Side-chain replacements in a nanobody directed at TRIM9

The target was the fibronectin type-III domain of the human E3 ubiquitin-protein ligase TRIM9.

Target sequence: VPATPILQLEECCTHNNSATLSWKQPPLSTVPADGYILELDDGNGGQFREVYVGKETMCTVDGLHFNSTYNARVKAFNKTGVSPYSKTLVLQTSEV

Starting nanobody, numbered sequentially rather than by an antibody scheme: QVQLQESGGGLVQPGGSLRLSCAASGFSFDYDWMYWVRQAPEKGLEWVSTINDDGDLMYYKDSVKGRFTVSRDNAKNTLYLQMNSLKPEDAAQYYCAKESGGFVSYGGSYPSRGQGTQVTVSS

Modelled complex:
């Protein structure tokens, strides 16, 4: 089972209707991940939604509402199983 | 040019089964991770299942785990989704898609996807 990835917001690349998120294995991790699942919710007590499933370690999500708050989390998987979710990251899109 | 064509949708009763197929051409199918996504009326695209290029790593949305099985036949450039124990909440337009390269839409857009096939579950 891979270690829980560390989720980061790329603030330089986050705009009024998009956000760029990246994640990485912890520095001492030796268990490789085959893929990652990035989830976002709407910040209104809604459910998390898988917005990216794949092998990349960075993802740009567009189609976000302006001046809005989203919660994000990521987990890693390989053939032996799925990691716990990362700490929830709160992001805000900018105004128009 | 990338072409994806879904088939196998239809009307089924709750608890029933359907098998979806996706014929792929115009890219190296056996080197790409493939996806099933679905869209219910007035909702964004929802990820359903992913399978790696070799077909030996499969992952599913929790609500379909144990009921749906994704598979691929790389010799035939075809992706499959076996759907068992169908529920009314599974009714949607189903699309196959190839990997996005790390660019996605929250409202549900997979730019390399087909036209979709409709799955209707009557109550």

Every structure and outcome described here was a computed prediction, and none was measured in a laboratory.

1. With Phe103→Gln and Tyr106→Phe, both in CDR3, predicted affinity showed no real departure from that of the parent, meaning the best design so far, here the starting one. Gln103 lay against target Thr60 as the phenylalanine had. Phe106 kept the tyrosine's contacts with target Leu40, Val51, Leu64 and Tyr70 and its backbone hydrogen bond with Asp62, and also reached Asp41, Asp42 and Arg49. The added contacts brought no net gain, and neither replacement was kept.

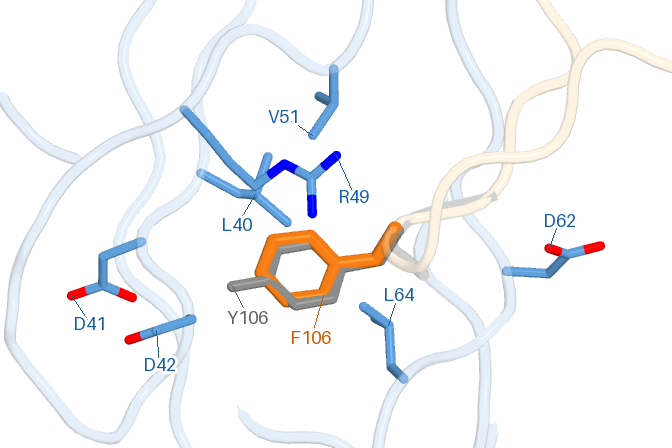
Tyr106→Phe, with the old side chain in gray, the new one in orange and target residues, including Leu40, Arg49, Val51 and Leu64, in blue. Throughout, dashed lines are the polar contacts of just the one model drawn; some don't hold up in repeat predictions, and the text doesn't count them.

2. Once Gly102→Asn was made in CDR3, the binder was predicted to grip the target more tightly than the parent did. Glycine had offered only a backbone hydrogen bond with target Thr60. Asparagine preserved it, rested against target Glu56, Met58 and Cys59, and hydrogen-bonded to the backbone of Met58. A short amide apparently suited this spot because it added a bond without disturbing the pairing of the two backbones. This mutant became the parent.

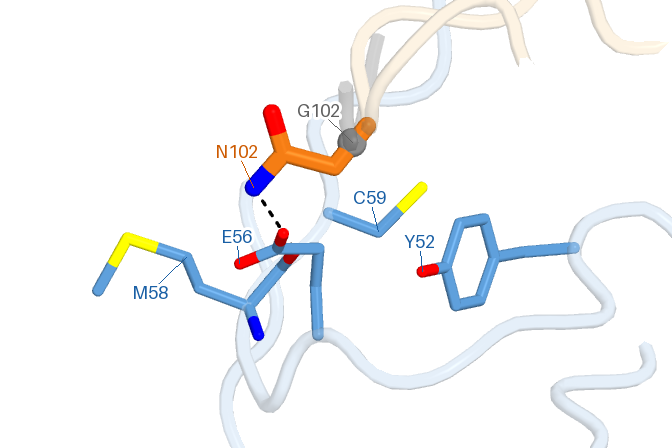
Gly102→Asn beside target Tyr52, Glu56, Met58 and Cys59.

3. With Asp56→Ile in CDR2, the target was expected to be held more weakly. The aspartate had formed a salt bridge with Lys79 in a target loop, whereas the uncharged isoleucine found no lasting partner. The neighbouring binder residue, Leu57, also lost contact with target Phe77 and Asn78, suggesting that the charge pair helped to seat this part of CDR2. Asp56 was retained.

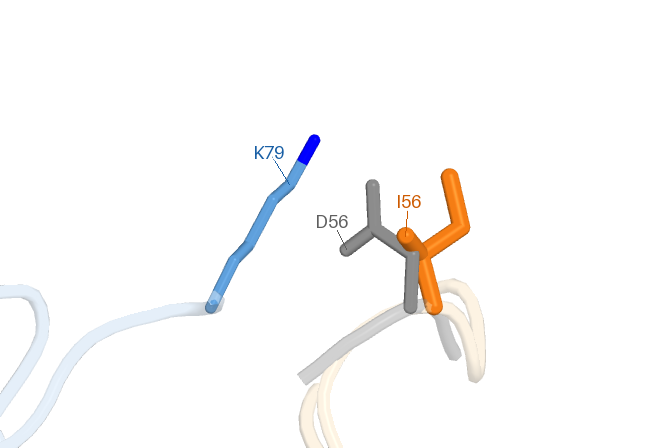
Asp56→Ile and target Lys79.

4. For the Val104→Leu mutant, altered in CDR3, computed binding was weaker than the parent's. Valine had fitted against target Cys59 and Val61 while its backbone paired with Thr60 and Asp62. Leucine, in a shifted pose, gave up all of these and met only target Val51. The β-branched valine favors an extended backbone, which may have helped it lie along the target strand. The replacement was dropped.

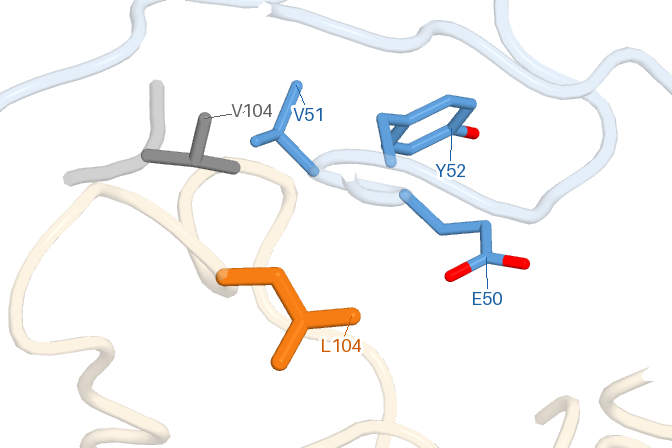
Val104→Leu near target Glu50, Val51 and Tyr52, with the parent laid onto the mutant's pose.

5. The affinity prediction for Gly108→Leu, in CDR3, was a decline from the parent. Glycine had only grazed target Arg49, and leucine did no more than brush Glu50 and Val51, so the contacts did not explain the result. The loop may have needed the conformational freedom of glycine, which stayed in place.

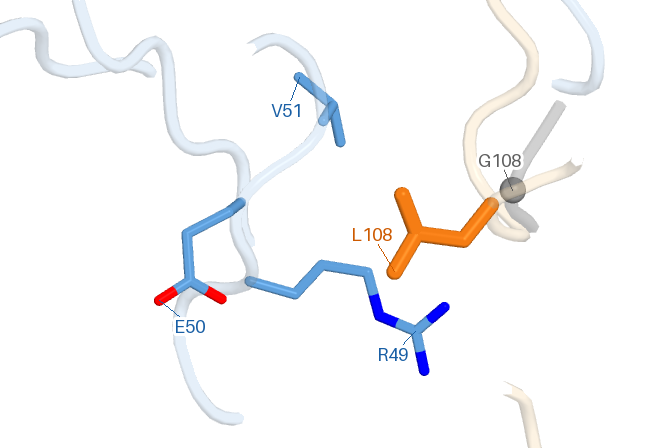
Gly108→Leu with target Arg49, Glu50 and Val51.

6. After Asn102→Tyr, the binder's modelled grip was looser than the parent's. The asparagine's packing and its hydrogen bonds with target Met58 and Thr60 disappeared, and the tyrosine merely skimmed target Val51 and Tyr52. Binder Val104 lost target Cys59, although binder Tyr106 gained Tyr70. The ring was probably too large for the site that the amide had occupied, and Asn102 was kept.

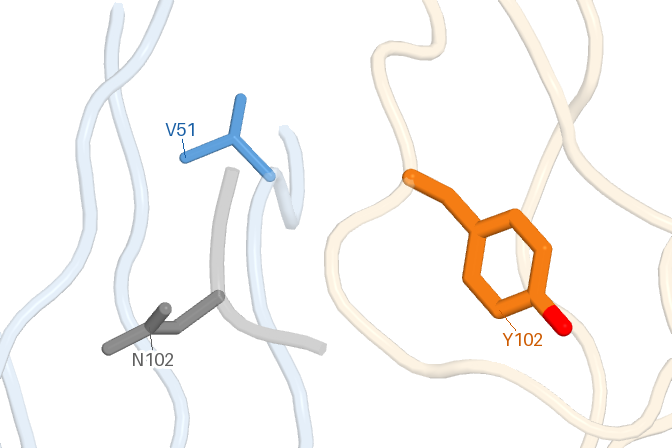
Asn102→Tyr near target Val51, with the parent superimposed on the mutant's pose.

7. With Tyr35→Leu in CDR1, the hold on the target was predicted to weaken. Tyrosine had both leaned on target Val53 and hydrogen-bonded to its backbone, while leucine, shorter and without a hydroxyl, scarcely reached it. Changes elsewhere, including a new hydrogen bond from binder Glu99 to target Tyr52, evidently did not compensate. The parent was unchanged.

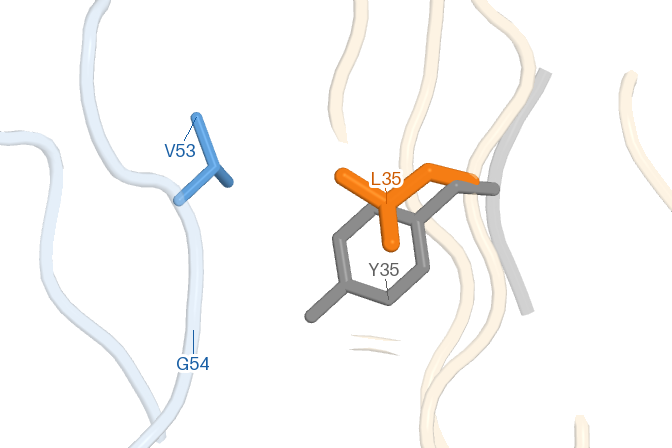
Tyr35→Leu beside target Val53 and Gly54.

8. The mutant carrying Tyr35→Arg in CDR1 and Gly107→Ser in CDR3 was computed to bind far more weakly than the parent. Arginine kept the hydrogen bond to the backbone of target Val53 but lost the packing against it, and binder Asn102 lost its packing against target Met58 and Cys59. Position 107 stayed at the fringe of target Arg49. Either the missing ring or a less flexible CDR3 could have contributed, and their effects could not be separated. Both replacements were discarded.

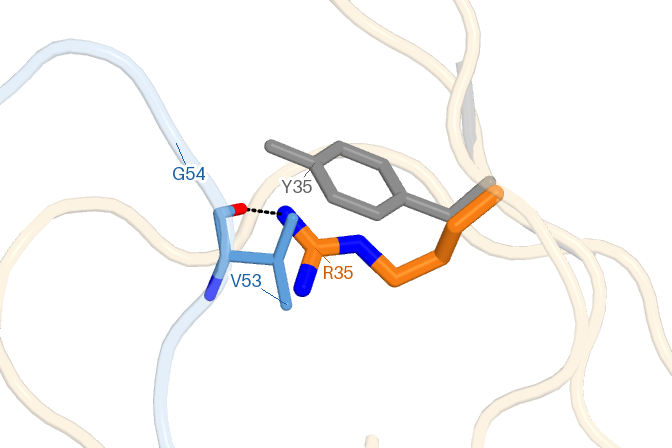
Tyr35→Arg beside target Val53 and Gly54.

9. For Asp56→Arg, predicted affinity fell below the parent's. The salt bridge with target Lys79 was lost, and arginine, bearing the same charge as the lysine, made no stable contact. Binder Leu57 came away from target Phe77 and Asn78, and binder Tyr59 from Ile37, although Tyr106 in CDR3 gained contacts with target Asp41 and Asp42. Taken with the isoleucine mutant, this pointed to a need for negative charge at position 56, and the aspartate remained.

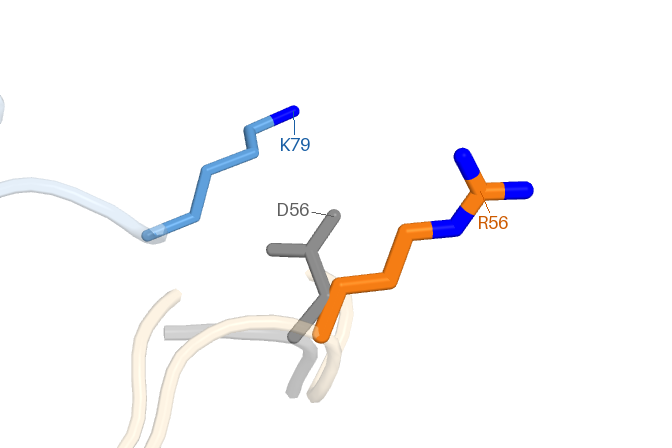
Asp56→Arg and target Lys79.

10. Once Tyr59→Leu was made in CDR2, the binder was expected to grip more tightly than the parent. Tyrosine had touched target Ile37, Lys75, Phe77 and Val82 and hydrogen-bonded to Lys75, whereas leucine touched only Phe77. Elsewhere, binder Tyr106 gained target Asp41 and binder Asn102 lost Cys59. These contacts did not account for the improvement, though a smaller side chain may have let the surfaces settle together more easily. The mutant became the parent.

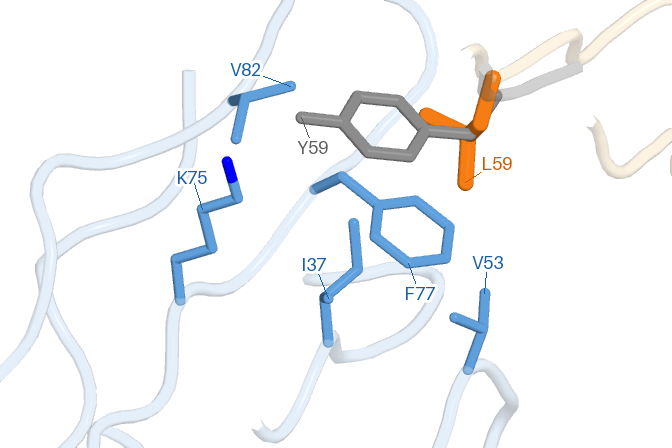
Tyr59→Leu among target Ile37, Val53, Lys75, Phe77 and Val82.

11. With Phe103→Arg, the target was predicted to be held about equally tightly. Phenylalanine had rested on target Thr60 and Asp62; arginine kept the first contact and turned the second into a salt bridge. The cost of taking charged groups out of water may have offset the new attraction. Position 103 thus appeared tolerant, and the phenylalanine was left in place.

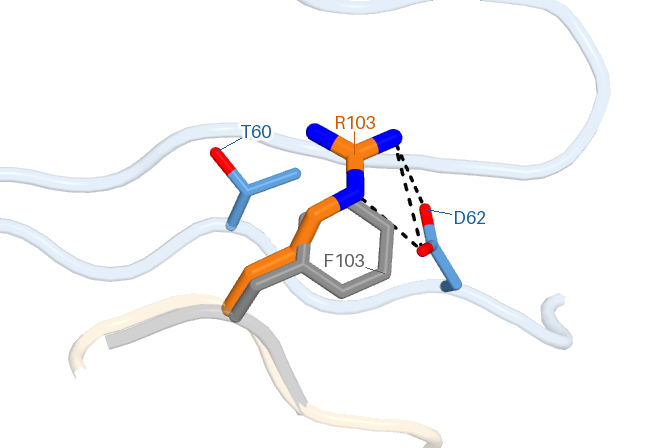
Phe103→Arg with target Thr60 and Asp62.

12. In the Val104→Tyr mutant, modelled binding was on par with the parent's. Tyrosine exchanged the valine's packing and both backbone hydrogen bonds for contacts with target Val51 and Asp62. Binder Asn102 lost its bond with target Thr60, while binder Phe103 moved from Thr60 onto target Val51, Tyr52 and Val53. That repacking, not seen with leucine at 104, may have made up for the lost backbone pairing. The parent kept its valine.

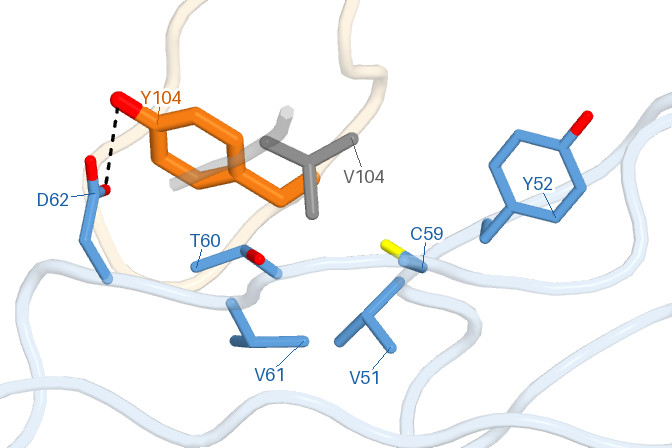
Val104→Tyr with target Val51, Tyr52 and the stretch from Cys59 to Asp62.

13. The affinity prediction for Leu57→His, in CDR2, was a steep decline from the parent. Leucine had nestled among target Asp34, Phe77, Asn78 and Lys79. Histidine still touched the last three and formed hydrogen bonds to Asp34 and the Asn78 backbone, but binder Asp56 lost its packing against Lys79. The new bonds were perhaps a poor exchange for a well-fitted nonpolar side chain, since a polar ring must shed water to make them. Leu57 was retained.

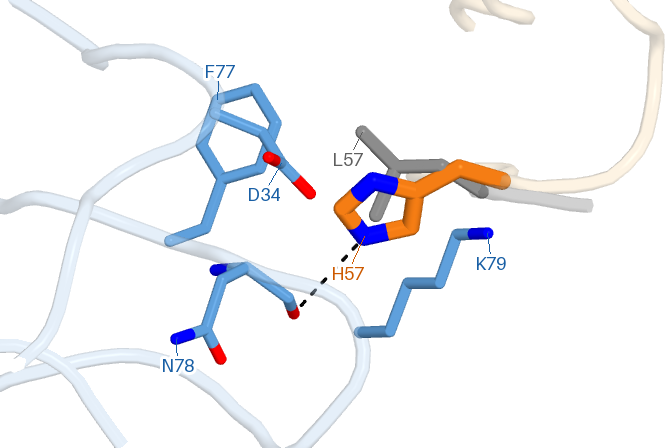
Leu57→His among target Asp34, Phe77, Asn78 and Lys79.

14. After Leu59→Thr in CDR2 and Glu99→Trp in CDR3, the computed grip was tighter than the parent's. Threonine touched target Phe77 as leucine had, and tryptophan lay against target Tyr52, where the glutamate had made no persistent contact. In the binder's framework, Trp47 gained target Ile37 and the binder's own Asp62 formed a salt bridge with target Lys75; in CDR3, Val104 gained target Val51. The aromatic contact and the smaller residue at 59 were both plausible contributors, but neither was tested alone. Both were carried into the new parent.

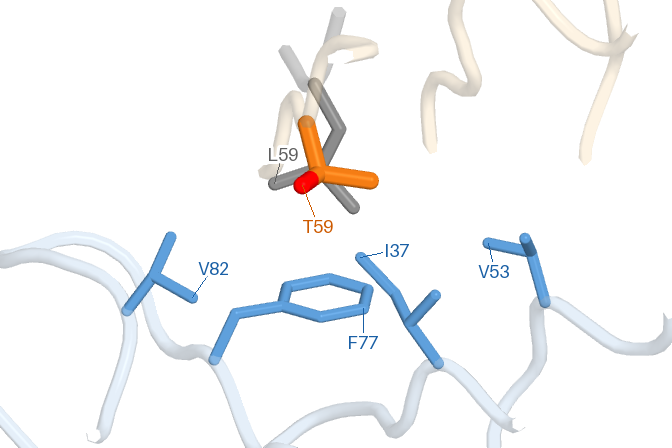
Leu59→Thr with target Ile37, Val53, Phe77 and Val82.

15. With Leu57→Gly, the target was expected to be held far more weakly. The side chain that had lain against target Asp34, Phe77, Asn78 and Lys79 was gone, and the mutant could not be placed on the target reliably enough to describe new contacts. As with histidine, the result suggested that the leucine served as a nonpolar anchor. The replacement was rejected.

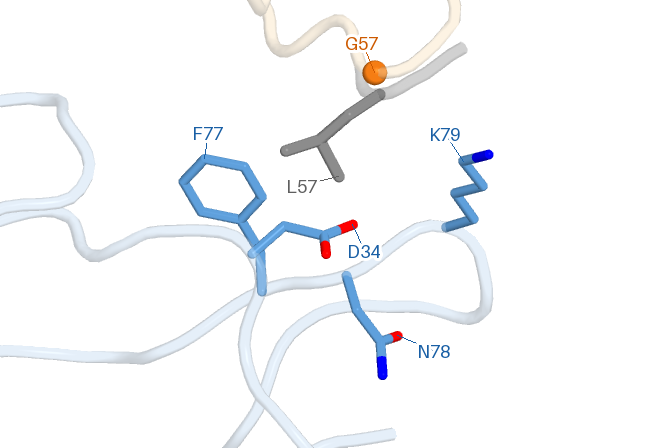
Leu57→Gly with target Asp34, Phe77, Asn78 and Lys79.

16. For the mutant combining Thr59→Tyr and Tyr106→Phe, predicted binding was far weaker than the parent's. Tyr59 met target Ile37 and Val82 in place of Phe77. Binder Trp47 lost Ile37, binder Leu57 lost Asn78, and the salt bridge from binder Asp62 to target Lys75 broke. Phe106 touched more target residues than tyrosine had, but lacked its hydrogen bond to the Asp41 backbone. Mutants 1 and 10 cast more suspicion on the bulk at 59, although this pair could not settle the matter. Neither replacement was kept.

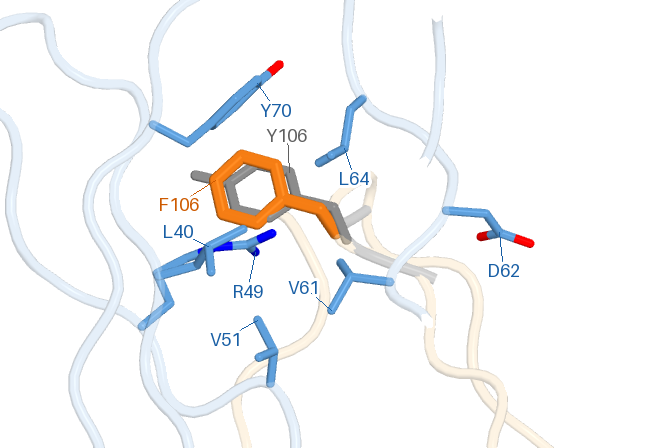
Tyr106→Phe among target Leu40, Arg49, Val51, Leu64 and Tyr70.

17. For Tyr106→Glu, computed affinity declined from the parent's. Tyrosine had sat among target Leu40, Arg49, Val51 and Leu64, with hydrogen bonds to the backbones of Asp41 and Asp62. Glutamate held no steady contact, and the loop shifted, binder Phe103 leaving target Thr60 and Asp62 for Val51. A carboxylate was presumably ill suited to this largely nonpolar patch, and Tyr106 stayed.

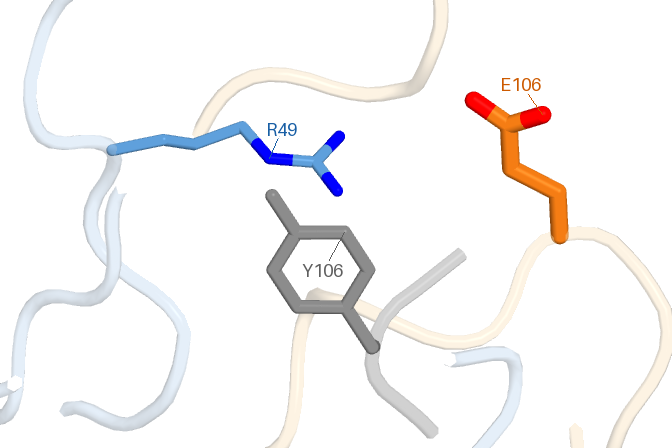
Tyr106→Glu near target Arg49, with the parent laid onto the mutant's pose.

18. Once Trp33→Asn was made in CDR1, the binder was predicted to grip far more loosely than the parent. Tryptophan had spanned target Gly54, Lys55 and Phe77, and without it no trustworthy arrangement of the complex emerged. The small amide probably could not cover the surface that the broad indole had. Trp33 was retained.

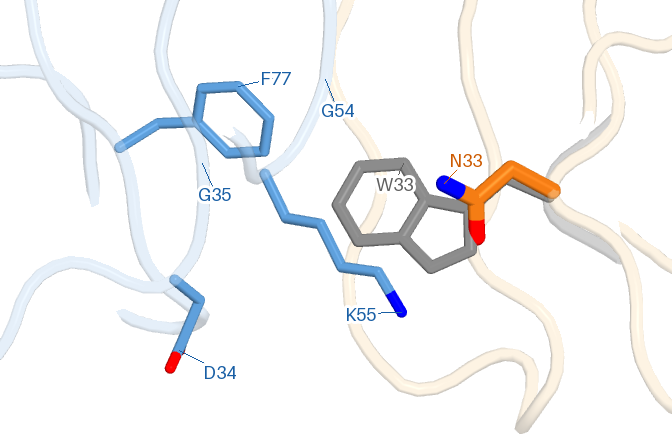
Trp33→Asn near target Asp34, Gly35, Gly54, Lys55 and Phe77, with the mutant laid onto the parent's pose.

The best design in the series was mutant 14, which differed from the start by Tyr59→Thr, Glu99→Trp and Gly102→Asn. Its predicted binding was far better than that of the starting nanobody, and its interface was modelled with confidence.

Final sequence: QVQLQESGGGLVQPGGSLRLSCAASGFSFDYDWMYWVRQAPEKGLEWVSTINDDGDLMTYKDSVKGRFTVSRDNAKNTLYLQMNSLKPEDAAQYYCAKWSGNFVSYGGSYPSRGQGTQVTVSS

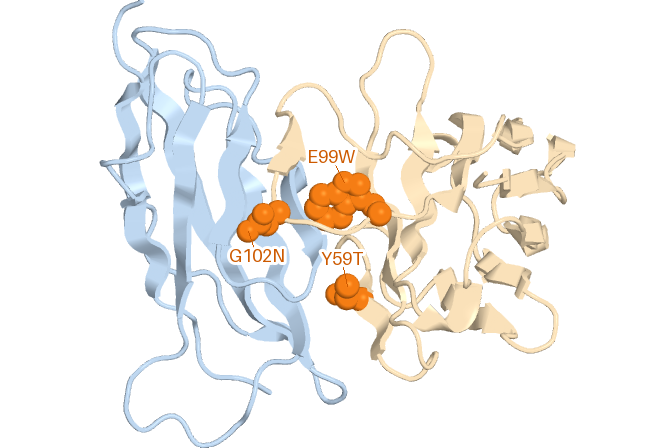
The whole final complex, with the target in pale blue, the binder in pale orange and the side chains that differ from the start as orange spheres.

In CDR1 and CDR2, the predictions favored a broad aromatic residue at 33 and a tyrosine at 35 that could both cover target Val53 and bond to its backbone. They also favored an acid at 56 opposite target Lys79, a leucine at 57 against target Phe77, and something smaller than tyrosine at 59. The framework supported these loops, with Trp47 on target Ile37, Glu50 and Val53, and with binder Lys61 and Asp62 paired with target Glu50 and Lys75, respectively, although these positions were not varied.

In CDR3, the predictions favored backbone pairing with target Thr60 and Asp62, with a short amide at 102, valine at 104 and an aromatic ring at 106 among target Leu40, Val51 and Leu64. Tryptophan at 99 belonged to the best combination, position 103 was permissive, and tyrosine at 104 was tolerated without benefit. The changes to avoid, on these predictions, were shrinking the anchors at 33, 35 and 57, removing the acid at 56, placing a polar ring at 57 or an acid at 106, and introducing tyrosine at 102 or leucine at 104 or 108.